# Side-chain changes in an antibody against a CBS domain protein

The target is a CBS domain-containing protein from Desulfuribacillus, possibly a single domain of it, and the binder is an antibody Fv. All structures and outcomes come from computer modelling, not from experiment.

Target: MLLVSEFRNTPAVTVEPSTSLKECLDIMERERFRHLLVIEAGKLVGIVVRKDIEGALRQPSRYPETPVEWVMSKNLVTVNNDTSLLDALKLMKKYKYSGLPVMDGDQVAGMFTETDVVKAFIAIIERENIS

Starting design: VH: EVQLQQSGPELVKPGASVKVSCKASGYTFTYYTIYWVKQSHGKSLEWIGYILSSSDIISYNQKFKGKATLTVDKSSSTAFMHLNSLTSEDSAVYYCARPEDKPGLSFQYWGQGTSVTVSS VL: DIVLTQSPASLAVSLGQRATISCKASQSLKFRKRNYLNWYQQKPGQPPKLLIYAGSNRASAIPARFSGSGSGTDFTLNIHPVQEEDAATYYCQQVMQLPLTFGGGTKLEIK

Backbone model:
């Protein structure tokens, strides 16, 4: 049985809703992450990617200290540790997402990303001795 | 301690240019945005623009586009504002300011101000 | 542009009494839980000094006699009890959108 929990290897990098766009960019650069999860009172309330922040800062109405809650996506597609690998892949394909938050109840447990997908596929090919 | 030390007063003739400096100390210069503010005598404050010290992210109040040019020198931790084609309406005190770390934007740290006087 | 209208333009308040300064915005300064309005104090020959951020939060080292209140479009700075050193001009500032804008100022005198 192939589950998200077996193949996910990406920690969640989180910020608060009040975290500035500038700080979000700094975190993404330092940690080399493309996604930040916005957590409020221990619960996932949003997600933001680098291009969303860069796009917002090109607008004349925004400044680097703008809170991330202004630009974050609230339309969250998530999985949990017990989600099948196949179901997670179908969600990523359907919504064209490069990563999904992995939830444990209301708490964020991690991320499942395209990098994790590549590693999972390699592991499956090697295990099945396919060439 | 955070300090913003501005260059001294400027007395200039109409049509000239001036370059106001704002030297930062007591913090990592490239981590913070520098905001510029104009205050004409007896009047309120006007936001001119900002420059994020680490990058090419710059924004100007439309009112000051073409009048003001913002730059930074990272090696000296100094922000600059260049004002061109000066007229008597440009006579003011000019401030640089840096945001506080707390949520939202607020100007906790200010330079002492640079007086620019344009007279014939 | 968001216009901030301060009132009164000036006031004189007896030592120990309450000063009340109003700032009205041409559109809401509230997003979710936060109001994007600041208050500054400025004395002659000095830069502005941050008093209140986000509508009601006192900045570092600001005495409790300064308080901010209000939400959305209507904000108030209260100074109680007024002291001699409070004679200054007070400005509100919105940070809801660019261009950042300030109120016209309110001059407080101690009579």
């Amino acid at each position: 049985m192939l589950l998200v929990s077996e193949f996910r290897n990406t920690p969640a990098v989180t910020v608060e809703p009040s975290t500035s766009l500038k700080e979000c960019l700094d975190i993404m650069e330092r940690e080399r992450f493309r996604h930040l999860l916005v957590i409020e009172a221990g619960k996932l309330v949003g997600i933001v990617v680098r291009k969303d922040i860069e796009g917002a800062l090109r607008q004349p109405s925004r400044y680097p200290e703008t809170p991330v809650e202004w630009v974050m996506s609230k339309n969250l597609v998530t999985v949990n540790n017990d989600t099948s690998l196949l179901d997670a892949l179908k969600l990523m394909k359907k919504y064209k997402y490069s990563g999904l938050p992995v939830m444990d109840g209301d708490q964020v447990a991690g991320m499942f990303t395209e990098t994790d997908v590549v590693k999972a596929f390699i592991a499956i090919i090697e295990r099945e001795n396919i060439s | 301690e955070v300090q913003l030390q501005q260059s001294g007063p400027e007395l200039v003739k109409p049509g000239a240019s001036v370059k106001v400096s704002c030297k930062a100390s007591g913090y990592t210069f490239t981590y913070y945005t520098i905001y510029w503010v104009k205050q004409s005598h007896g009047k309120s404050l006007e936001w001119i623009g900002y420059i994020l010290s680490s990058s090419d992210i710059i924004s100007y109040n439309q009112k000051f586009k073409g009048k003001a040019t913002l730059t930074v020198d990272k090696s000296s931790s100094t922000a600059f504002m260049h004002l061109n084609s000066l007229t008597s309406e440009d006579s003011a005190v000019y401030y640089c300011a840096r945001p506080e770390d707390k949520p939202g934007l607020s100007f906790q740290y200010w330079g002492q101000g640079t007086s620019v006087t344009v007279s014939s | 542009d968001i216009v901030l209208t301060q009132s009164p333009a000036s006031l004189a308040v007896s030592l120990g009494q309450r000063a009340t300064i109003s700032c009205k915005a041409s559109q809401s300064l509230k997003f979710r839980k936060r109001n994007y309005l600041n208050w500054y104090q400025q004395k002659p020959g000095q830069p502005p000094k941050l008093l209140i951020y986000a509508g009601s939060n006192r900045a570092s080292a600001i005495p409790a006699r300064f308080s901010g209140s209000g939400s959305g479009t209507d904000f108030t700075l209260n100074i109680h009890p007024v002291q001699e050193e409070d004679a200054a001009t007070y400005y509100c500032q919105q940070v809801m959108q660019l261009p950042l804008t300030f109120g016209g100022g309110t001059k407080l005198e101690i009579k």

Numbering runs sequentially along each chain. The starting design sits mainly on the target stretch from P60 to W70. Heavy-chain T33 and Y35 hydrogen-bond to target E65, while both chains pack around target Y63. Light-chain F31, Y36 and M96 touch target W70, and basic residues in CDR-L1 pair with target E40 and E69. Each round is compared with the working design, the best so far.

## Round 1

What do heavy-chain I34M and S55Y do to the starting design?

Prediction: The pair is predicted to be beneficial and is carried forward. S55 has no steady target contact, whereas Y55 packs against target L25 and hydrogen-bonds to the D26 side chain and the backbone of both residues. Position 34 makes no steady contact either way, so the tyrosine's reach probably explains the gain.

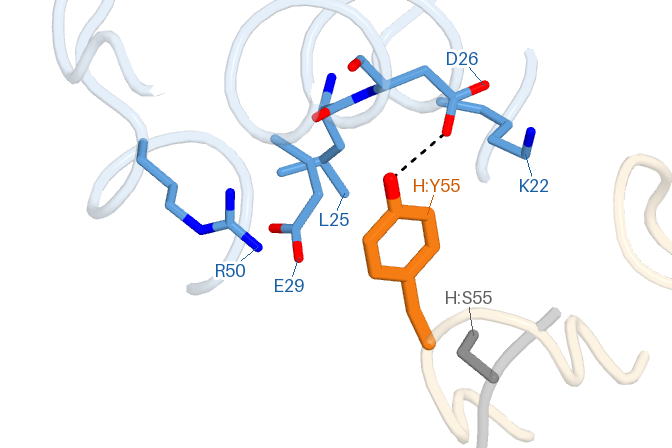
Heavy-chain S55Y near target L25 and D26, with the old side chain gray, the new one orange and the target blue. The close-ups each come from a single predicted structure, whose polar contacts are dashed; the text follows the consensus of the predictions, so the two can differ.

## Round 2

How do light-chain F31M and Y36L fare?

Prediction: They come out behind in the prediction and are dropped. Both still touch target W70, but M31 loses target E69, and L36 gives up both the packing on target P67 and the hydrogen bond to W70. Aromatic rings may cover this patch better.

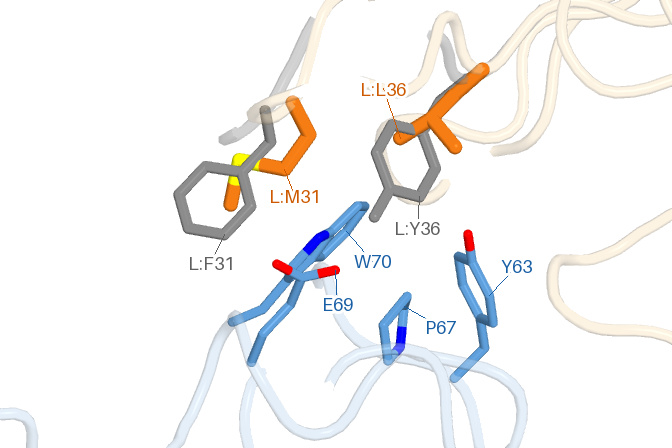
Light-chain Y36L and F31M near target P67, E69 and W70.

## Round 3

What follows from heavy-chain Y31S and I57L with light-chain L100T?

Prediction: Together they are predicted to improve binding, and all three join the working design. S31 keeps the backbone hydrogen bond to target K22, which needs no ring. Heavy-chain position 57 now only grazes target L57, and T100 loses its packing on target Y63. Light-chain L98 regains a backbone hydrogen bond to target S61, but the contacts do not clearly explain the gain.

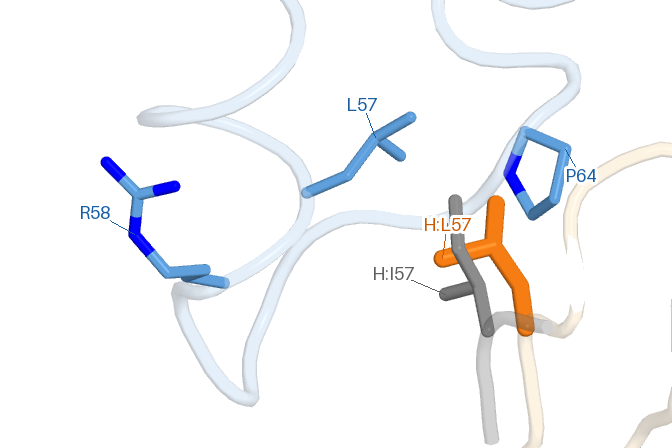
Heavy-chain I57L near target L57 and P64.

## Round 4

What happens with heavy-chain L105Y plus light-chain F31L and M96I?

Prediction: This set is predicted to be strongly deleterious and is discarded. Y105 trades target E65 for P67, L31 loses target E69, and I96 lacks the backbone hydrogen bond that M96 makes to target R62. Several small losses may add up.

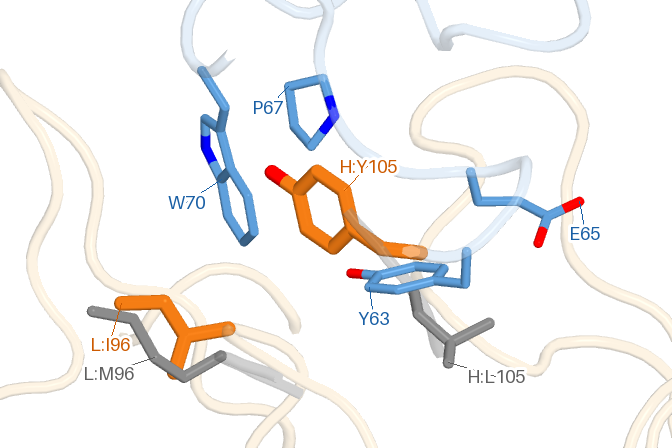
Heavy-chain L105Y and light-chain M96I near target Y63, E65, P67 and W70.

## Round 5

Where do heavy-chain Y50F and Y55S with light-chain V95L lead?

Prediction: The variant falls far behind in the prediction, so the working design stands. F50 still packs on target Y63 and P64, but S55 is too short to hold target L25 and D26, a likely cost. L95 packs on Y63 in place of the valine's backbone hydrogen bond.

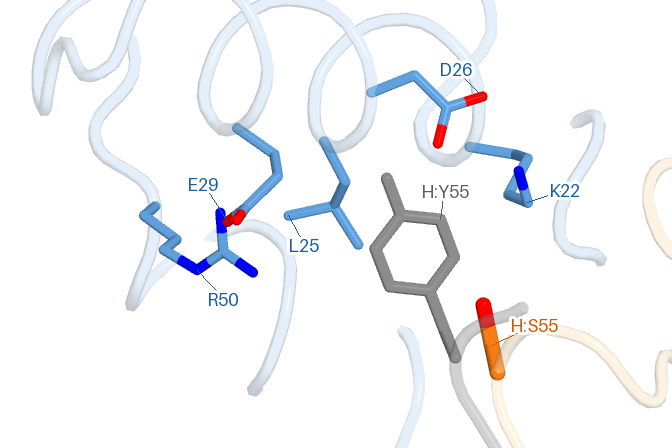
Heavy-chain Y55S near target K22, L25 and D26.

## Round 6

What is the effect of heavy-chain S31Y and Y55D?

Prediction: They are predicted to impair binding severely, and neither is kept. Position 31 bonds to target K22 through its backbone either way. D55 loses the tyrosine's contacts and puts a negative charge beside target D26, so repulsion probably compounds the loss.

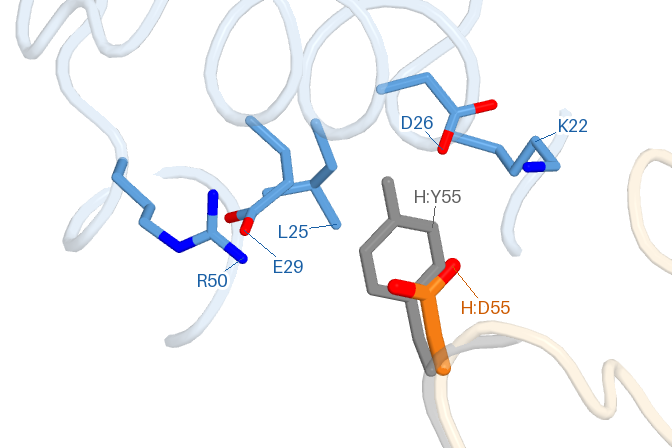
Heavy-chain Y55D near target L25 and D26.

## Round 7

How does the design respond to heavy-chain L57Y and L105P with light-chain F31H?

Prediction: The combination is predicted to be deleterious and is set aside. Y57 packs on target L57, and P105 retains the leucine's contacts with target Y63 and E65. H31 adds a hydrogen bond to target W70 but loses E69. That loss may matter, as may proline's constraint on the loop.

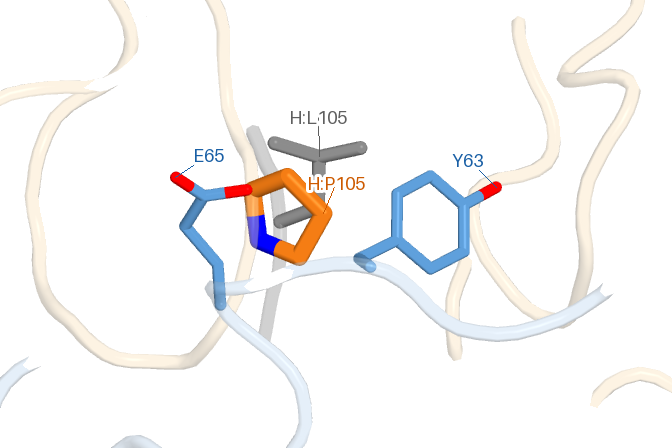
Heavy-chain L105P near target Y63 and E65.

## Round 8

What comes of heavy-chain Y35G and P103I?

Prediction: A large drop in binding is predicted, and both are rejected. The variant has no reliable modelled placement, so its contacts are unknown. Glycine cannot supply the tyrosine's packing and hydrogen bond at target E65, and replacing the proline that rests on target S18 may loosen CDR-H3.

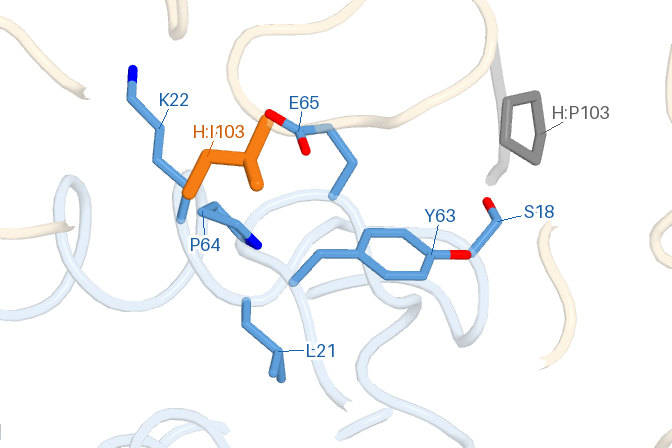
Heavy-chain P103I, overlaid on the working design's pose, near target S18, K22 and E65.

## Round 9

What about heavy-chain G104H and L105Y with light-chain L98W?

Prediction: These come out behind in the prediction and go no further. H104 reaches target T19, S20 and E23, but Y105 leaves Y63 and E65 for P67, and W98 stops packing on target R62. Light-chain Y36 also loses its hydrogen bond to target W70. The added bulk seems to displace useful contacts.

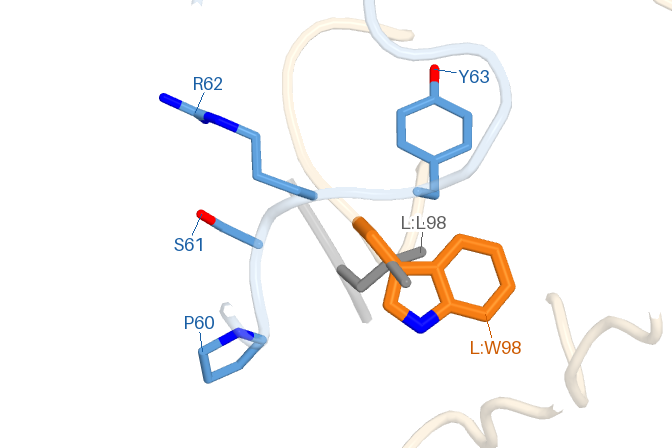
Light-chain L98W near target S61, R62 and Y63.

## Round 10

How do heavy-chain Y55N and light-chain R34N compare with the working design?

Prediction: Both are left behind, as the pair is predicted to impair binding. N55 merely brushes target K22 and L25, apparently lacking the tyrosine's reach. Uncharged N34 cannot maintain the arginine's salt bridge to target E69.

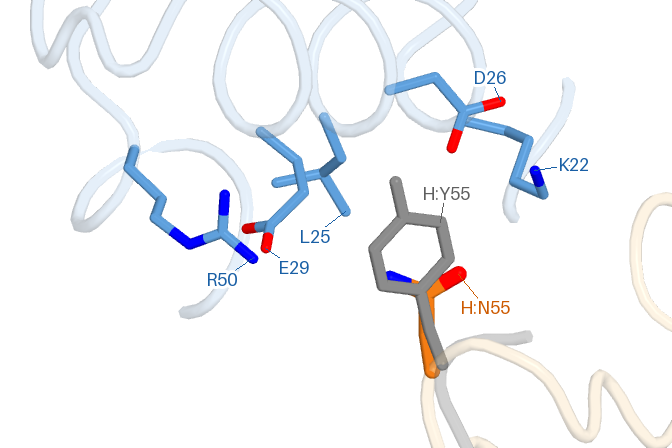
Heavy-chain Y55N near target K22, L25 and D26.

## Round 11

What results from heavy-chain G104P and light-chain V95I?

Prediction: The pair is predicted to be neutral, and the working design stays. G104 has only faint contact with target E65 and P67, so the proline gives up little, although neighbouring P103 loses target S18. I95, branched like valine, preserves the backbone hydrogen bond to target Y63.

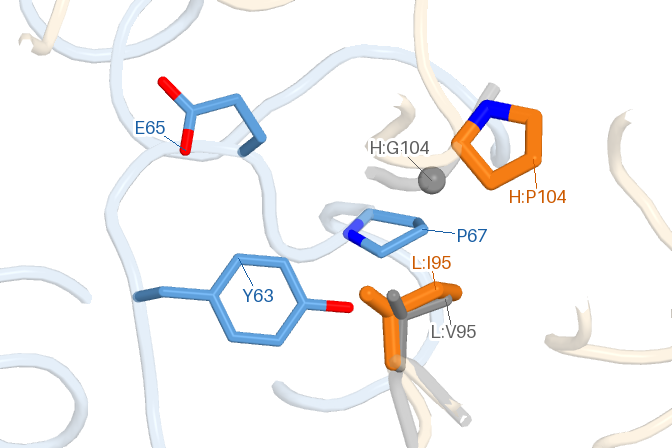
Light-chain V95I and heavy-chain G104P near target Y63, E65 and P67.

## Round 12

What do light-chain Y36F and L98F bring?

Prediction: They are predicted to be deleterious and are not adopted. F36 still packs on target P67 and W70, but has no hydroxyl to bond with W70. F98, like the earlier tryptophan, loses target R62, and backbone hydrogen bonds nearby rearrange. Either change could be responsible.

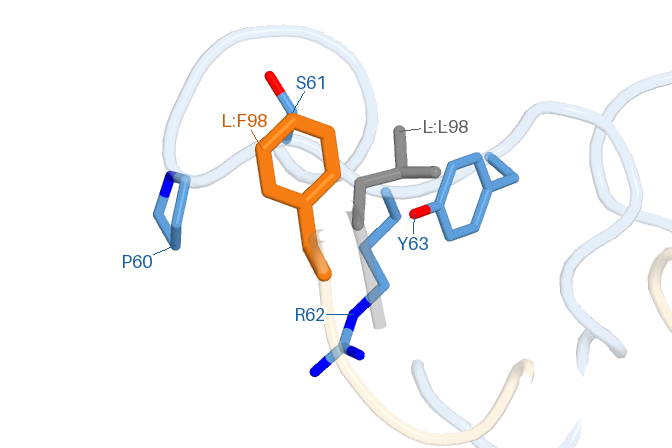
Light-chain L98F near target S61, R62 and Y63.

## Round 13

How do heavy-chain Y35F and Y50D with light-chain R32T turn out?

Prediction: The trio lands far behind in the prediction and is discarded. Its position on the target is too uncertain to show contacts. The changes remove the hydroxyl that bonds to target E65, the ring against target Y63 and P64, and the charge that pairs with target E40 and E69. Their shares cannot be separated.

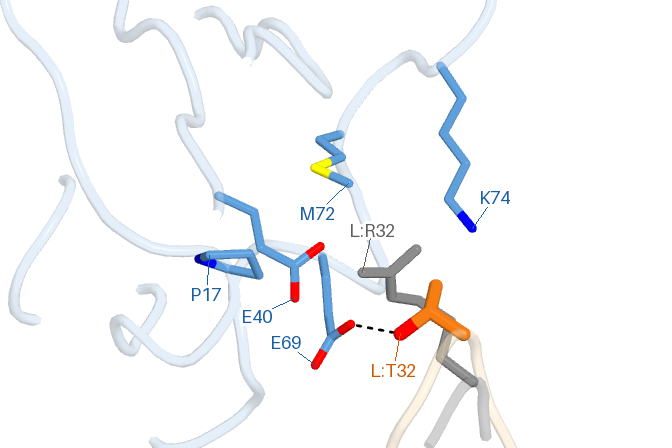
Light-chain R32T near target E40, E69 and K74.

## Round 14

What happens with heavy-chain Y32W and T33V?

Prediction: They are predicted to impair binding greatly, leaving the working design in place. Neither residue at position 32 steadily touches the target. V33 packs on target P64 and E65 but loses the threonine's hydrogen bond, plausibly leaving the E65 carboxylate short of a partner. The tryptophan could also act indirectly, since several contacts shift around target Y63.

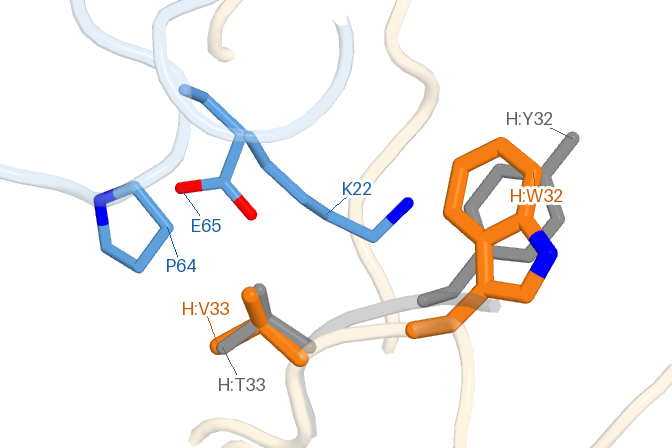
Heavy-chain T33V and Y32W near target K22, P64 and E65.

## Round 15

What is the outcome of heavy-chain P99N and light-chain Y36F?

Prediction: This variant comes out behind in the prediction and is dropped. N99 packs on target E65 as the proline does, while F36 again loses the hydrogen bond to target W70. That recurring loss suggests the hydroxyl matters, though Y36F is never tried alone.

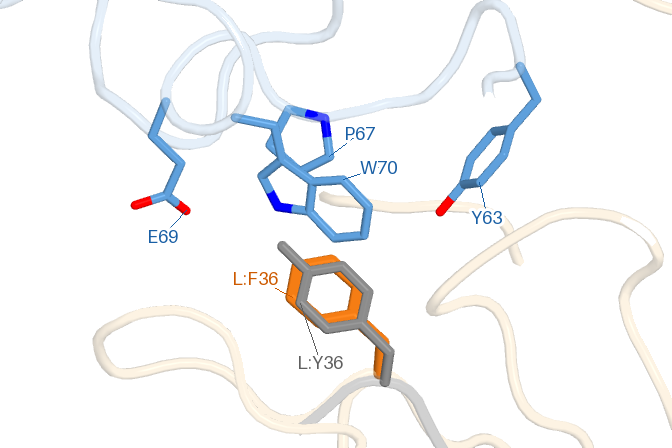
Light-chain Y36F near target P67 and W70.

## The resulting design

The best design comes from round 3 and carries heavy-chain Y31S, I34M, S55Y and I57L with light-chain L100T. It comes out far ahead of the start in the prediction, with a confidently modelled interface.

Final design: VH: EVQLQQSGPELVKPGASVKVSCKASGYTFTSYTMYWVKQSHGKSLEWIGYILSSYDLISYNQKFKGKATLTVDKSSSTAFMHLNSLTSEDSAVYYCARPEDKPGLSFQYWGQGTSVTVSS VL: DIVLTQSPASLAVSLGQRATISCKASQSLKFRKRNYLNWYQQKPGQPPKLLIYAGSNRASAIPARFSGSGSGTDFTLNIHPVQEEDAATYYCQQVMQLPTTFGGGTKLEIK

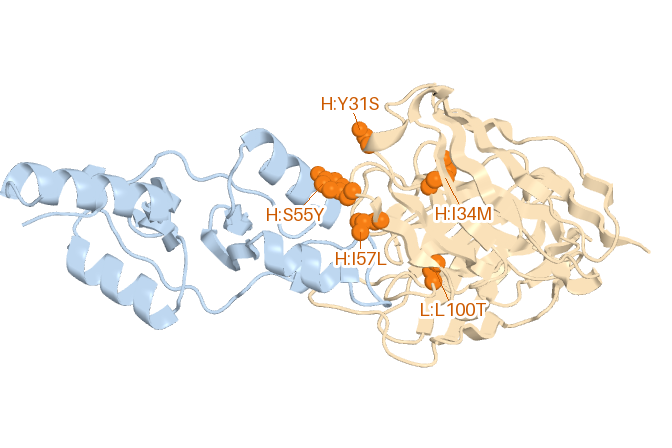
The final complex, with the target pale blue, the binder pale orange and the changed side chains as orange spheres.

## What this target wants

Because every round combines changes, lessons about single positions are inferences. The predictions favor tyrosine at heavy-chain 55, where it reaches target L25 and D26, and hydroxyl groups at heavy-chain T33 and Y35 for target E65. Around target Y63, they favor a ring at heavy-chain 50 and leucines at heavy-chain 105 and light-chain 98. Target W70 appears to suit light-chain F31 and Y36, including the tyrosine's hydroxyl, while target E40 and E69 suit the positive charges of light-chain R32 and R34.

The predictions disfavor a short or acidic side chain beside target D26, aromatic replacements for those two leucines, and removing hydrogen-bond or charge partners from target E65, E69 and W70.